The starting design is a nanobody modelled against a DUF222 domain-containing protein from Micrococcales, which it meets mainly through its long CDR3 loop. The structures and binding changes described here are all computed, not measured in the lab.

Target sequence: MQNEHRTQPAEVLNPEAGMYRITADPDLLAACERAIDATYAEHPYYAARFAERGRSFSTTDSGWLVHTSGQGVEHATEQIAWLSRVLASRGMPTVLLEHHLGLLADEVRAVPGNDDRANVLSQVAQQMTTQRTAVIDARSTARLERDFDEATAAEPDRVARIGLLIVSAVADEVRGLVNVETSLRTWVADPARFSCAWIDAVDTCSKAARAAVRTA

Starting nanobody: AVQLQASGGGFVQPGGSLRLSCAASGFTFGSPLMGWFRQAPGKEREFVSAINLDTGTAYYADSVKGRFTISRDNSKNTVYLQMNSLRAEDTATYYCARTGGYAGGFYYDEVAYDVWGQGTQVTVSS

Backbone model:
Amino acid sequence: MQNEHRTQPAEVLNPEAGMYRITADPDLLAACERAIDATYAEHPYYAARFAERGRSFSTTDSGWLVHTSGQGVEHATEQIAWLSRVLASRGMPTVLLEHHLGLLADEVRAVPGNDDRANVLSQVAQQMTTQRTAVIDARSTARLERDFDEATAAEPDRVARIGLLIVSAVADEVRGLVNVETSLRTWVADPARFSCAWIDAVDTCSKAARAAVRTA
Amino acid sequence: AVQLQASGGGFVQPGGSLRLSCAASGFTFGSPLMGWFRQAPGKEREFVSAINLDTGTAYYADSVKGRFTISRDNSKNTVYLQMNSLRAEDTATYYCARTGGYAGGFYYDEVAYDVWGQGTQVTVSS
């Protein structure tokens, strides 16, 4: 039957991903690729840290997100919250998935007949924004990222948007997620890759983010 | 709430066999991975084996490949770990666990598992 085959095992597209179900609809897969392109343009951290192997996982994660978005908002919320915790523990603070969900929702909406999936993805992205900004508000987050950008403006190996990732990691750990800042620092504070001035800026941003945590 | 009940541990001589069971109750979501981790005294908890409840696909740590077999009985919501050719280094507390979602490439990562059973002790001693 035609609609029974709109999903496929993730390992069809990424042999390392395993057998979980992703969309098999070619138009939705193209939407995933456009969203990944947009996400990688906004967050060069992905390519810098995770390279082509990481992009293969972005493809299958996105295919899973589209599949999951068709299973109702309550289910999708729980499943995406789970994914956000796993990714955060591996050096991808939750703001990364949050931004990707918004971009993916835009691309999915452009595929006829998929407004409901796009609405689910957008709603989960908004919930994640609310959760993150309840810990460190949007104004403080923007200031901290700007301060990091100013402190690192002369660094030849700088990567854009890292200040945002540091702030998100602090907020994530306040929310009880584990290994977020540690796993991020494995890369962003690596002295083989970054200068002492850059690493000092990472430390300064982290401390300032902790000071900006909203009190109850 | 999802609950996991692990059983089947005990004392066994080197070269012996044991079968662990992990029964799940209260789960209402799709078919996530269920698996086994173990922790020996003074060591970090480590991945042993996992099975996709939907497809039956099994995963094993290198240290147990060929000796341990994971299986499922979906009618009983139970996962089994058959442990053959047991060695002293298999002595540990064994924990069963279940992912909150489809783990995919995360089957070895304990962060992906959000429901944990009580441990069952396996002691391999001459």

Numbering runs sequentially along each chain and follows no antibody scheme. In CDR3, Phe106, Tyr108 and Asp109 gather around target Arg90, while Asp114 forms a salt bridge with target Arg85. The backbones of binder Gly100, Gly105 and Ala112 hydrogen-bond to target Gln79, Ala17 and Trp82, respectively. Binder Tyr102 rests on target Tyr20, and Thr57 in CDR2 lies against target Met19.

Each mutant is made from and compared with the reference, the best design so far.

## Mutant 1: positions 29 and 102

Phe29Tyr with Tyr102Leu is predicted to diminish binding. Phe29, in CDR1, has no consistent contact, whereas Tyr102 lies against target Tyr20. Leucine lacks tyrosine's ring and hydroxyl, a plausible loss, but the mutant has no reliable pose and the two substitutions cannot be separated.

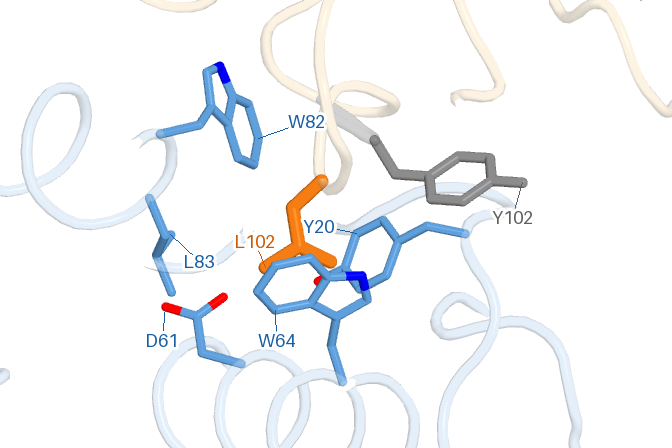
Tyr102Leu is shown near target Tyr20 and Trp82, with the old side chain gray, the new one orange and target residues blue. Throughout, dashed lines are the polar contacts of just the one model drawn; the discussion ignores those that don't recur across predictions.

## Mutant 2: positions 100 and 101

With Gly100Tyr and Gly101Tyr, predicted binding is greatly reduced. In the reference, the Gly100 backbone bonds to target Gln79, and Gly101 grazes target Gln79 and Trp82. The mutant's placement is uncertain, but bulky rings may crowd this stretch of CDR3 or prevent a bend that glycine allows.

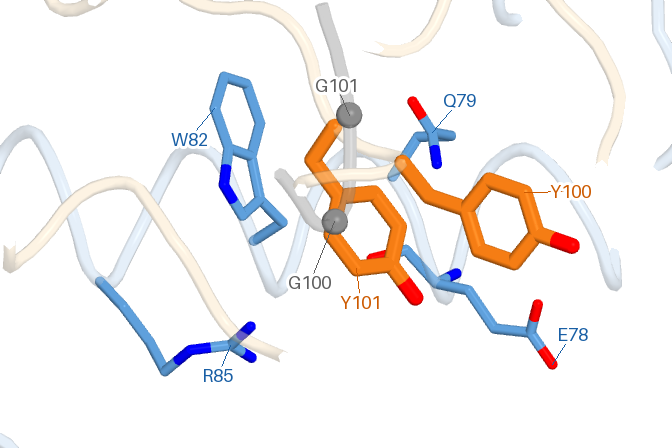
Gly100Tyr and Gly101Tyr are laid onto the reference pose beside target Gln79 and Trp82.

## Mutant 3: positions 102 and 104

Tyr102Leu and Gly104Val together are expected to hurt badly. The ring that meets target Tyr20 is removed, and a branched side chain replaces a glycine skimming target Ala17 and Tyr20. The drop exceeds that of mutant 1, suggesting a cost from valine, though no dependable pose shows why.

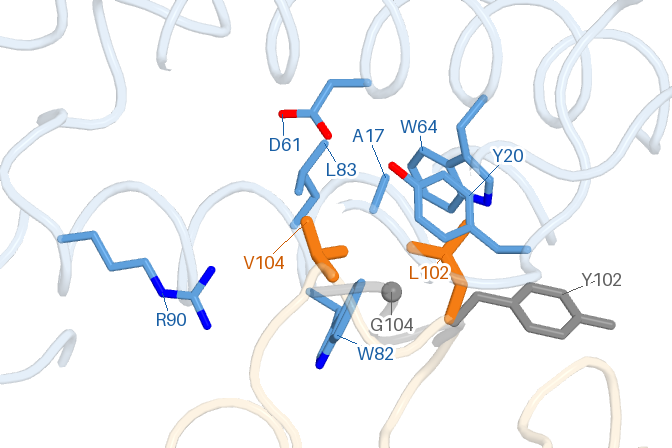
Tyr102Leu and Gly104Val appear with target Ala17, Tyr20 and Trp82.

## Mutant 4: positions 59 and 114

The mutant carrying Tyr59Leu and Asp114Gln is predicted to bind worse. Tyr59, in CDR2, only brushes target Gly18 and Met19, while Asp114 pairs with target Arg85. Neutral glutamine cannot keep that salt bridge, but the new contacts are unresolved and either substitution could be responsible.

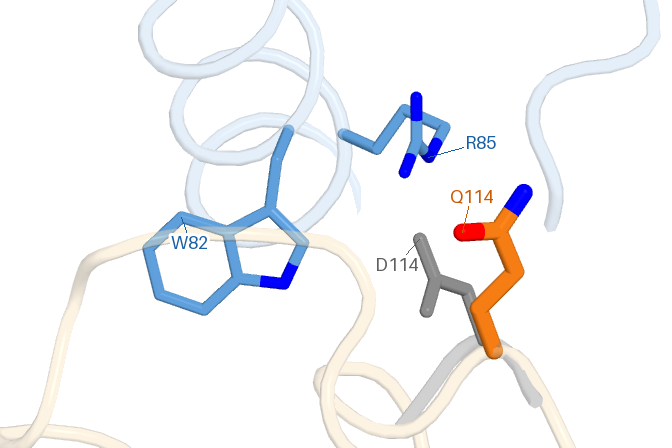
Asp114Gln is shown beside target Trp82 and Arg85.

## Mutant 5: positions 103 and 112

Combining Ala103Asn with Ala112Ile is computed to be strongly unfavorable. Both alanines sit by target Trp82: Ala103 touches it lightly, and Ala112 lies against it and adds a backbone hydrogen bond. Larger side chains may not fit around the tryptophan, although the mutant cannot be placed with confidence.

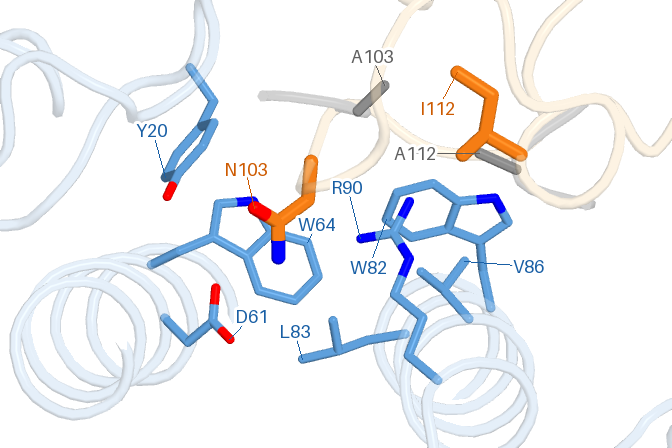
Ala103Asn and Ala112Ile appear with target Trp82, Leu83 and Val86.

## Mutant 6: position 104

Gly104Ile alone is predicted to diminish binding. The glycine makes only glancing contact with target Ala17 and Tyr20, so its value probably lies in its small size or backbone freedom. Isoleucine offers neither, and no clear pose emerges.

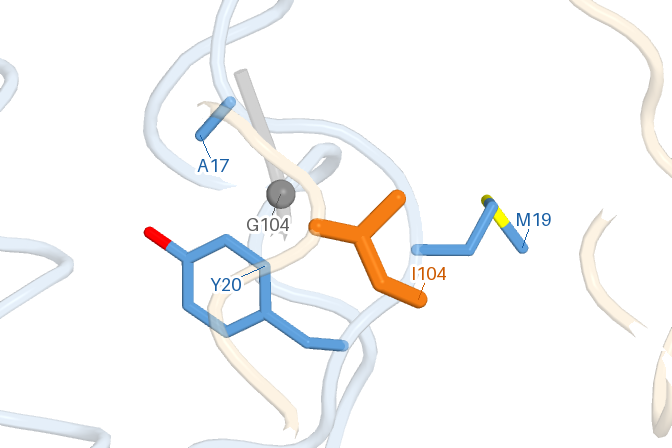
Gly104Ile is shown near target Ala17, Met19 and Tyr20.

## Mutant 7: positions 52 and 55

Asn52Asp and Thr55Ser, both in CDR2, are expected to help. Position 52 has no stable contact before or after, but Ser55 settles against target Met19, which the bulkier threonine does not steadily reach. Elsewhere, binder Phe29 gains contact with target His75, and binder Gly105 loses its backbone bond to target Ala17. The gain may reflect a shift in how the loops sit. Both substitutions enter the reference.

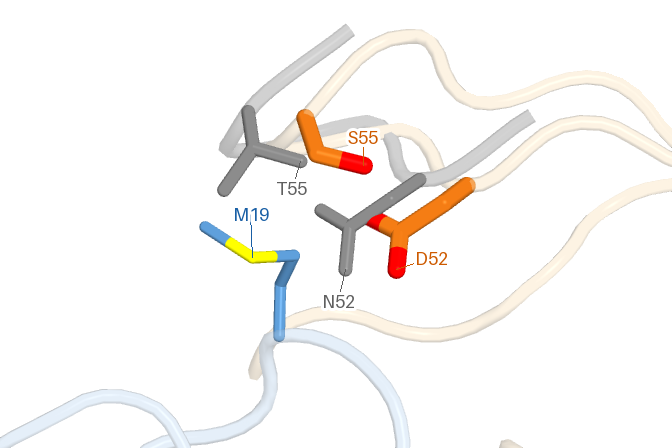
Asn52Asp and Thr55Ser are shown with target Met19.

## Mutant 8: position 111

Val111Asp sharply reduces predicted binding. In the reference, this CDR3 valine nestles against target Ser89 and Val178. The mutant has no trustworthy pose, but aspartate likely gives up nonpolar packing and brings a charge that is costly to shield from water.

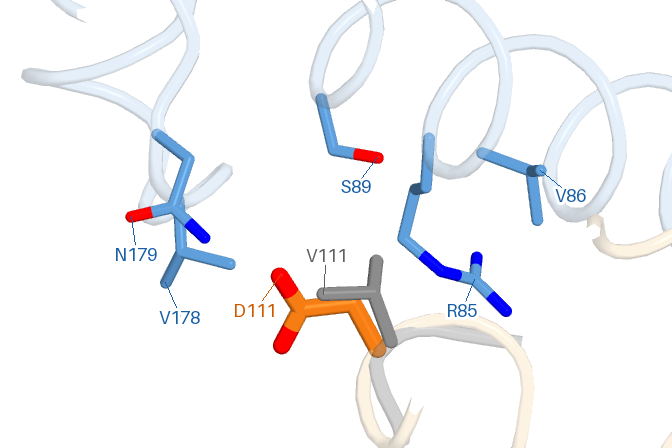
Val111Asp is laid onto the reference pose near target Ser89 and Val178.

## Mutant 9: position 105

Gly105Arg is predicted to boost binding greatly. Glycine hardly reaches target Glu16, Ala17 and Arg90, whereas arginine lies against target Phe57 and forms a salt bridge with target Asp61. Its length and positive tip appear well matched to an aromatic ring near an acid. As the only change, it earns the credit and joins the reference.

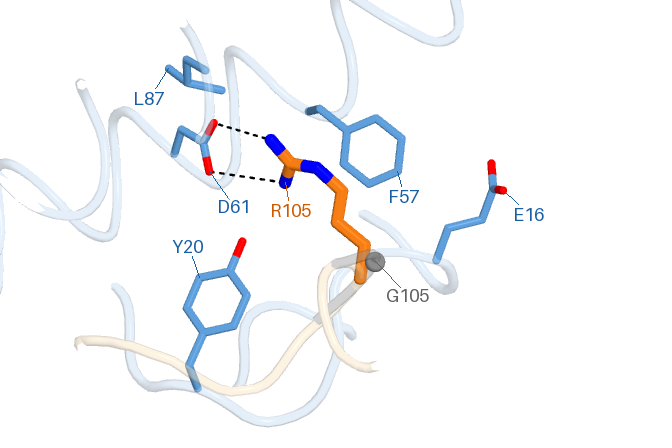
Gly105Arg appears with target Phe57 and Asp61.

## Mutant 10: positions 105 and 108

With Arg105Thr and Tyr108Glu, the nanobody is predicted to bind far worse. Threonine still meets target Phe57 but loses the salt bridge to target Asp61. Tyr108 hydrogen-bonds to target Arg90, while glutamate finds no steady partner despite its complementary charge. Both losses may contribute: opposite charges pair only if the geometry brings them together.

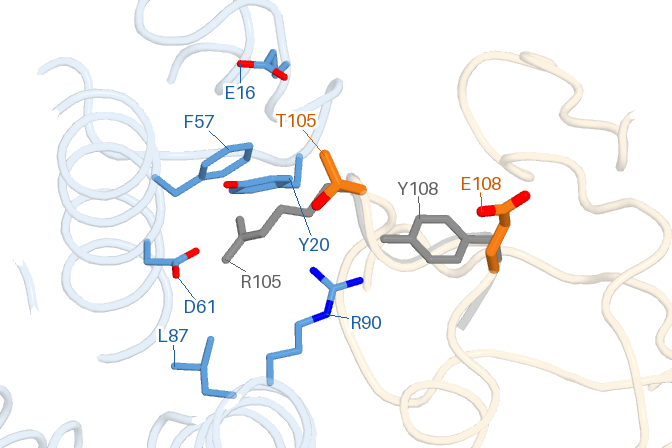
Arg105Thr and Tyr108Glu are shown with target Phe57, Asp61 and Arg90.

## Mutant 11: positions 100 and 102

Gly100Met plus Tyr102Trp is computed to be highly unfavorable. In the current reference, Tyr102 sits among target Tyr20, Trp64, Trp82 and Leu83 and hydrogen-bonds to target Asp61. Tryptophan keeps the packing but loses that bond, while Met100 retains the backbone bond to target Gln79. Binder Val111 gains a backbone bond to target Arg85, and binder Phe29 leaves target His75. The missing hydroxyl is a reasonable suspect, though methionine may also strain the loop.

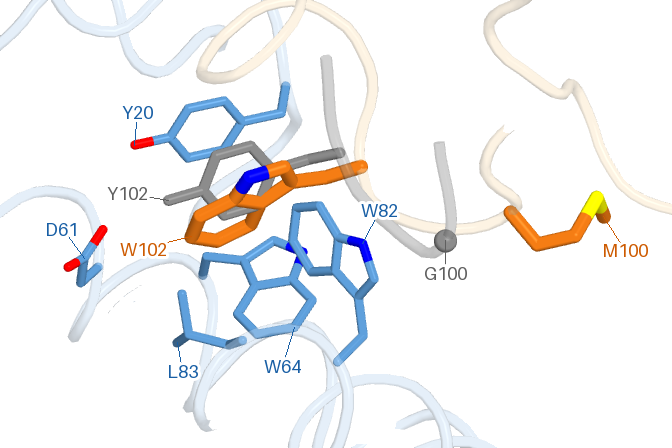
Gly100Met and Tyr102Trp appear with target Tyr20, Asp61, Trp64 and Trp82.

## Mutant 12: positions 33 and 114

Leu33Thr with Asp114Thr improves predicted binding. Position 33, in CDR1, has no lasting target contact in either form, and Thr114 trades the salt bridge with target Arg85 for faint contact with target Trp82 and Arg85. Binder Ser55 renews its packing against target Met19, while binder Phe29 loses target His75. These contacts do not readily explain the gain, but the salt bridge seems dispensable here. Both substitutions are carried forward.

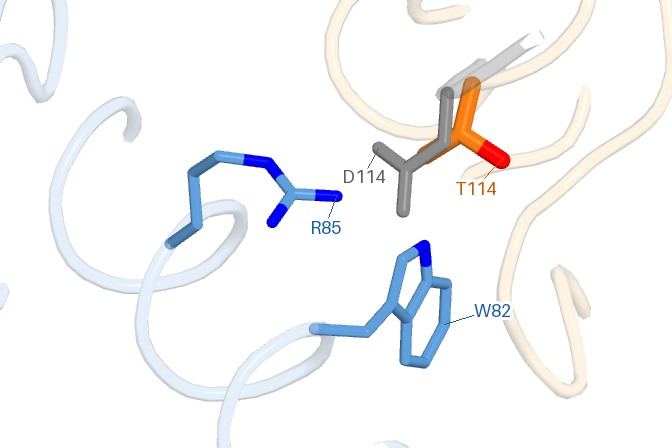
Asp114Thr is shown beside target Trp82 and Arg85.

## Mutant 13: positions 102 and 105

Tyr102Trp and Arg105Trp are expected to hurt severely. Both reference residues engage target Asp61, one through a hydroxyl and the other through a positive charge. Tryptophan has neither, and the larger rings may compete for room, though the mutant's pose is too uncertain to tell.

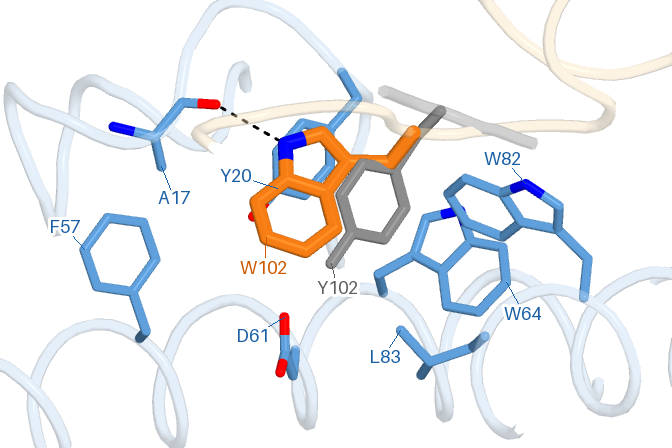
Tyr102Trp appears with target Tyr20, Phe57, Asp61 and Trp64.

## Mutant 14: positions 105 and 114

The reversions Arg105Gly and Thr114Asp are predicted to diminish binding greatly. Asp114 recovers its salt bridge to target Arg85, but Gly105 gives up target Phe57 and Asp61, and binder Ser55 loses its packing with target Met19. Read alongside mutant 9, this suggests that the arginine's contacts matter much more than the restored bridge.

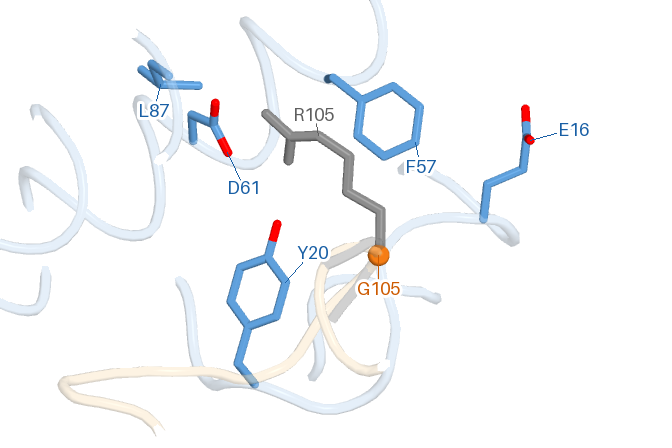
Arg105Gly is shown near target Phe57 and Asp61.

## Mutant 15: positions 55 and 104

With Ser55Thr and Gly104Ser, predicted binding is reduced. Ser104 turns a light touch into a hydrogen bond with the backbone of target Ala17. However, Thr55 only grazes target Met19, and binder Tyr102 loses contact with target Leu83. The added bond apparently fails to repay the looser packing, and the reference stands.

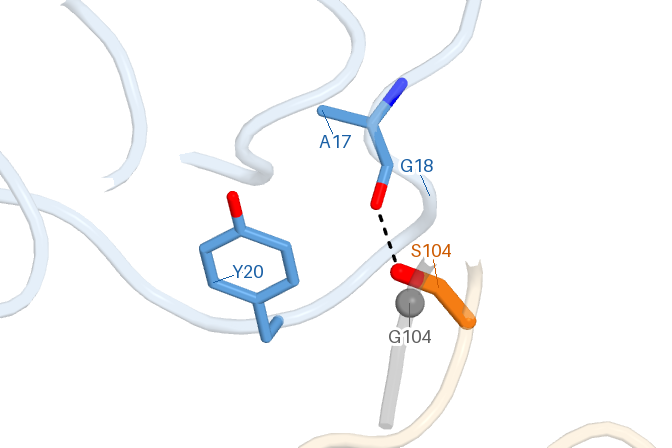
Gly104Ser appears with target Ala17, Gly18 and Tyr20.

## The final design

The best design overall is mutant 12, which carries Leu33Thr, Asn52Asp, Thr55Ser, Gly105Arg and Asp114Thr. It is predicted to bind far better than the start, and its interface is modelled with confidence.

Final nanobody: AVQLQASGGGFVQPGGSLRLSCAASGFTFGSPTMGWFRQAPGKEREFVSAIDLDSGTAYYADSVKGRFTISRDNSKNTVYLQMNSLRAEDTATYYCARTGGYAGRFYYDEVAYTVWGQGTQVTVSS

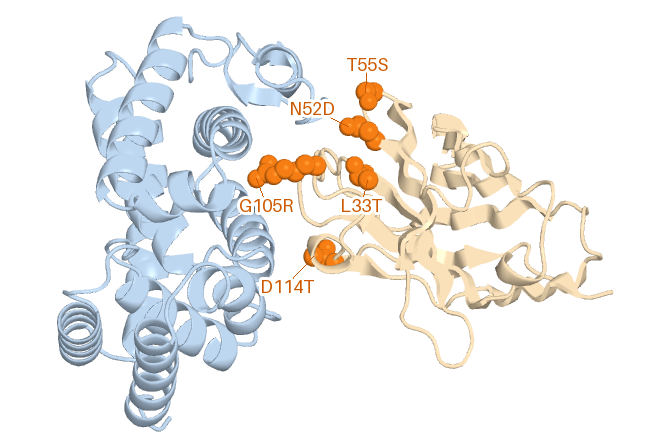
The final complex is shown with the target pale blue, the binder pale orange and side chains that differ from the start as orange spheres.

## What this target wants

The predictions favor a CDR3 that combines aromatic packing with polar bonds to target Asp61. Arginine at binder position 105, reaching target Phe57 and Asp61, is the clearest individual gain. Tyrosine at 102 bonds to the same acid while its ring sits among target Tyr20, Trp64, Trp82 and Leu83.

Along the target helix, binder Phe106, never varied, covers target Trp82, Leu83, Val86, Leu87 and Arg90. Binder Tyr108 and Asp109 offer target Arg90 a hydrogen bond and a negative charge, and binder Val111 supplies nonpolar packing near target Ser89 and Val178. Small residues appear to suit binder positions 100 and 112, which bond through their backbones, as well as 104 and, beside target Met19, 55.

The predictions disfavor isoleucine at binder position 104 and aspartate at 111. Paired substitutions also argue, less directly, against enlarging the other glycines and alanines tested at 100, 101, 103 and 112, or replacing binder Tyr102 or Arg105. A salt bridge to target Arg85 appears optional, while the contacts with target Asp61 are the ones to preserve.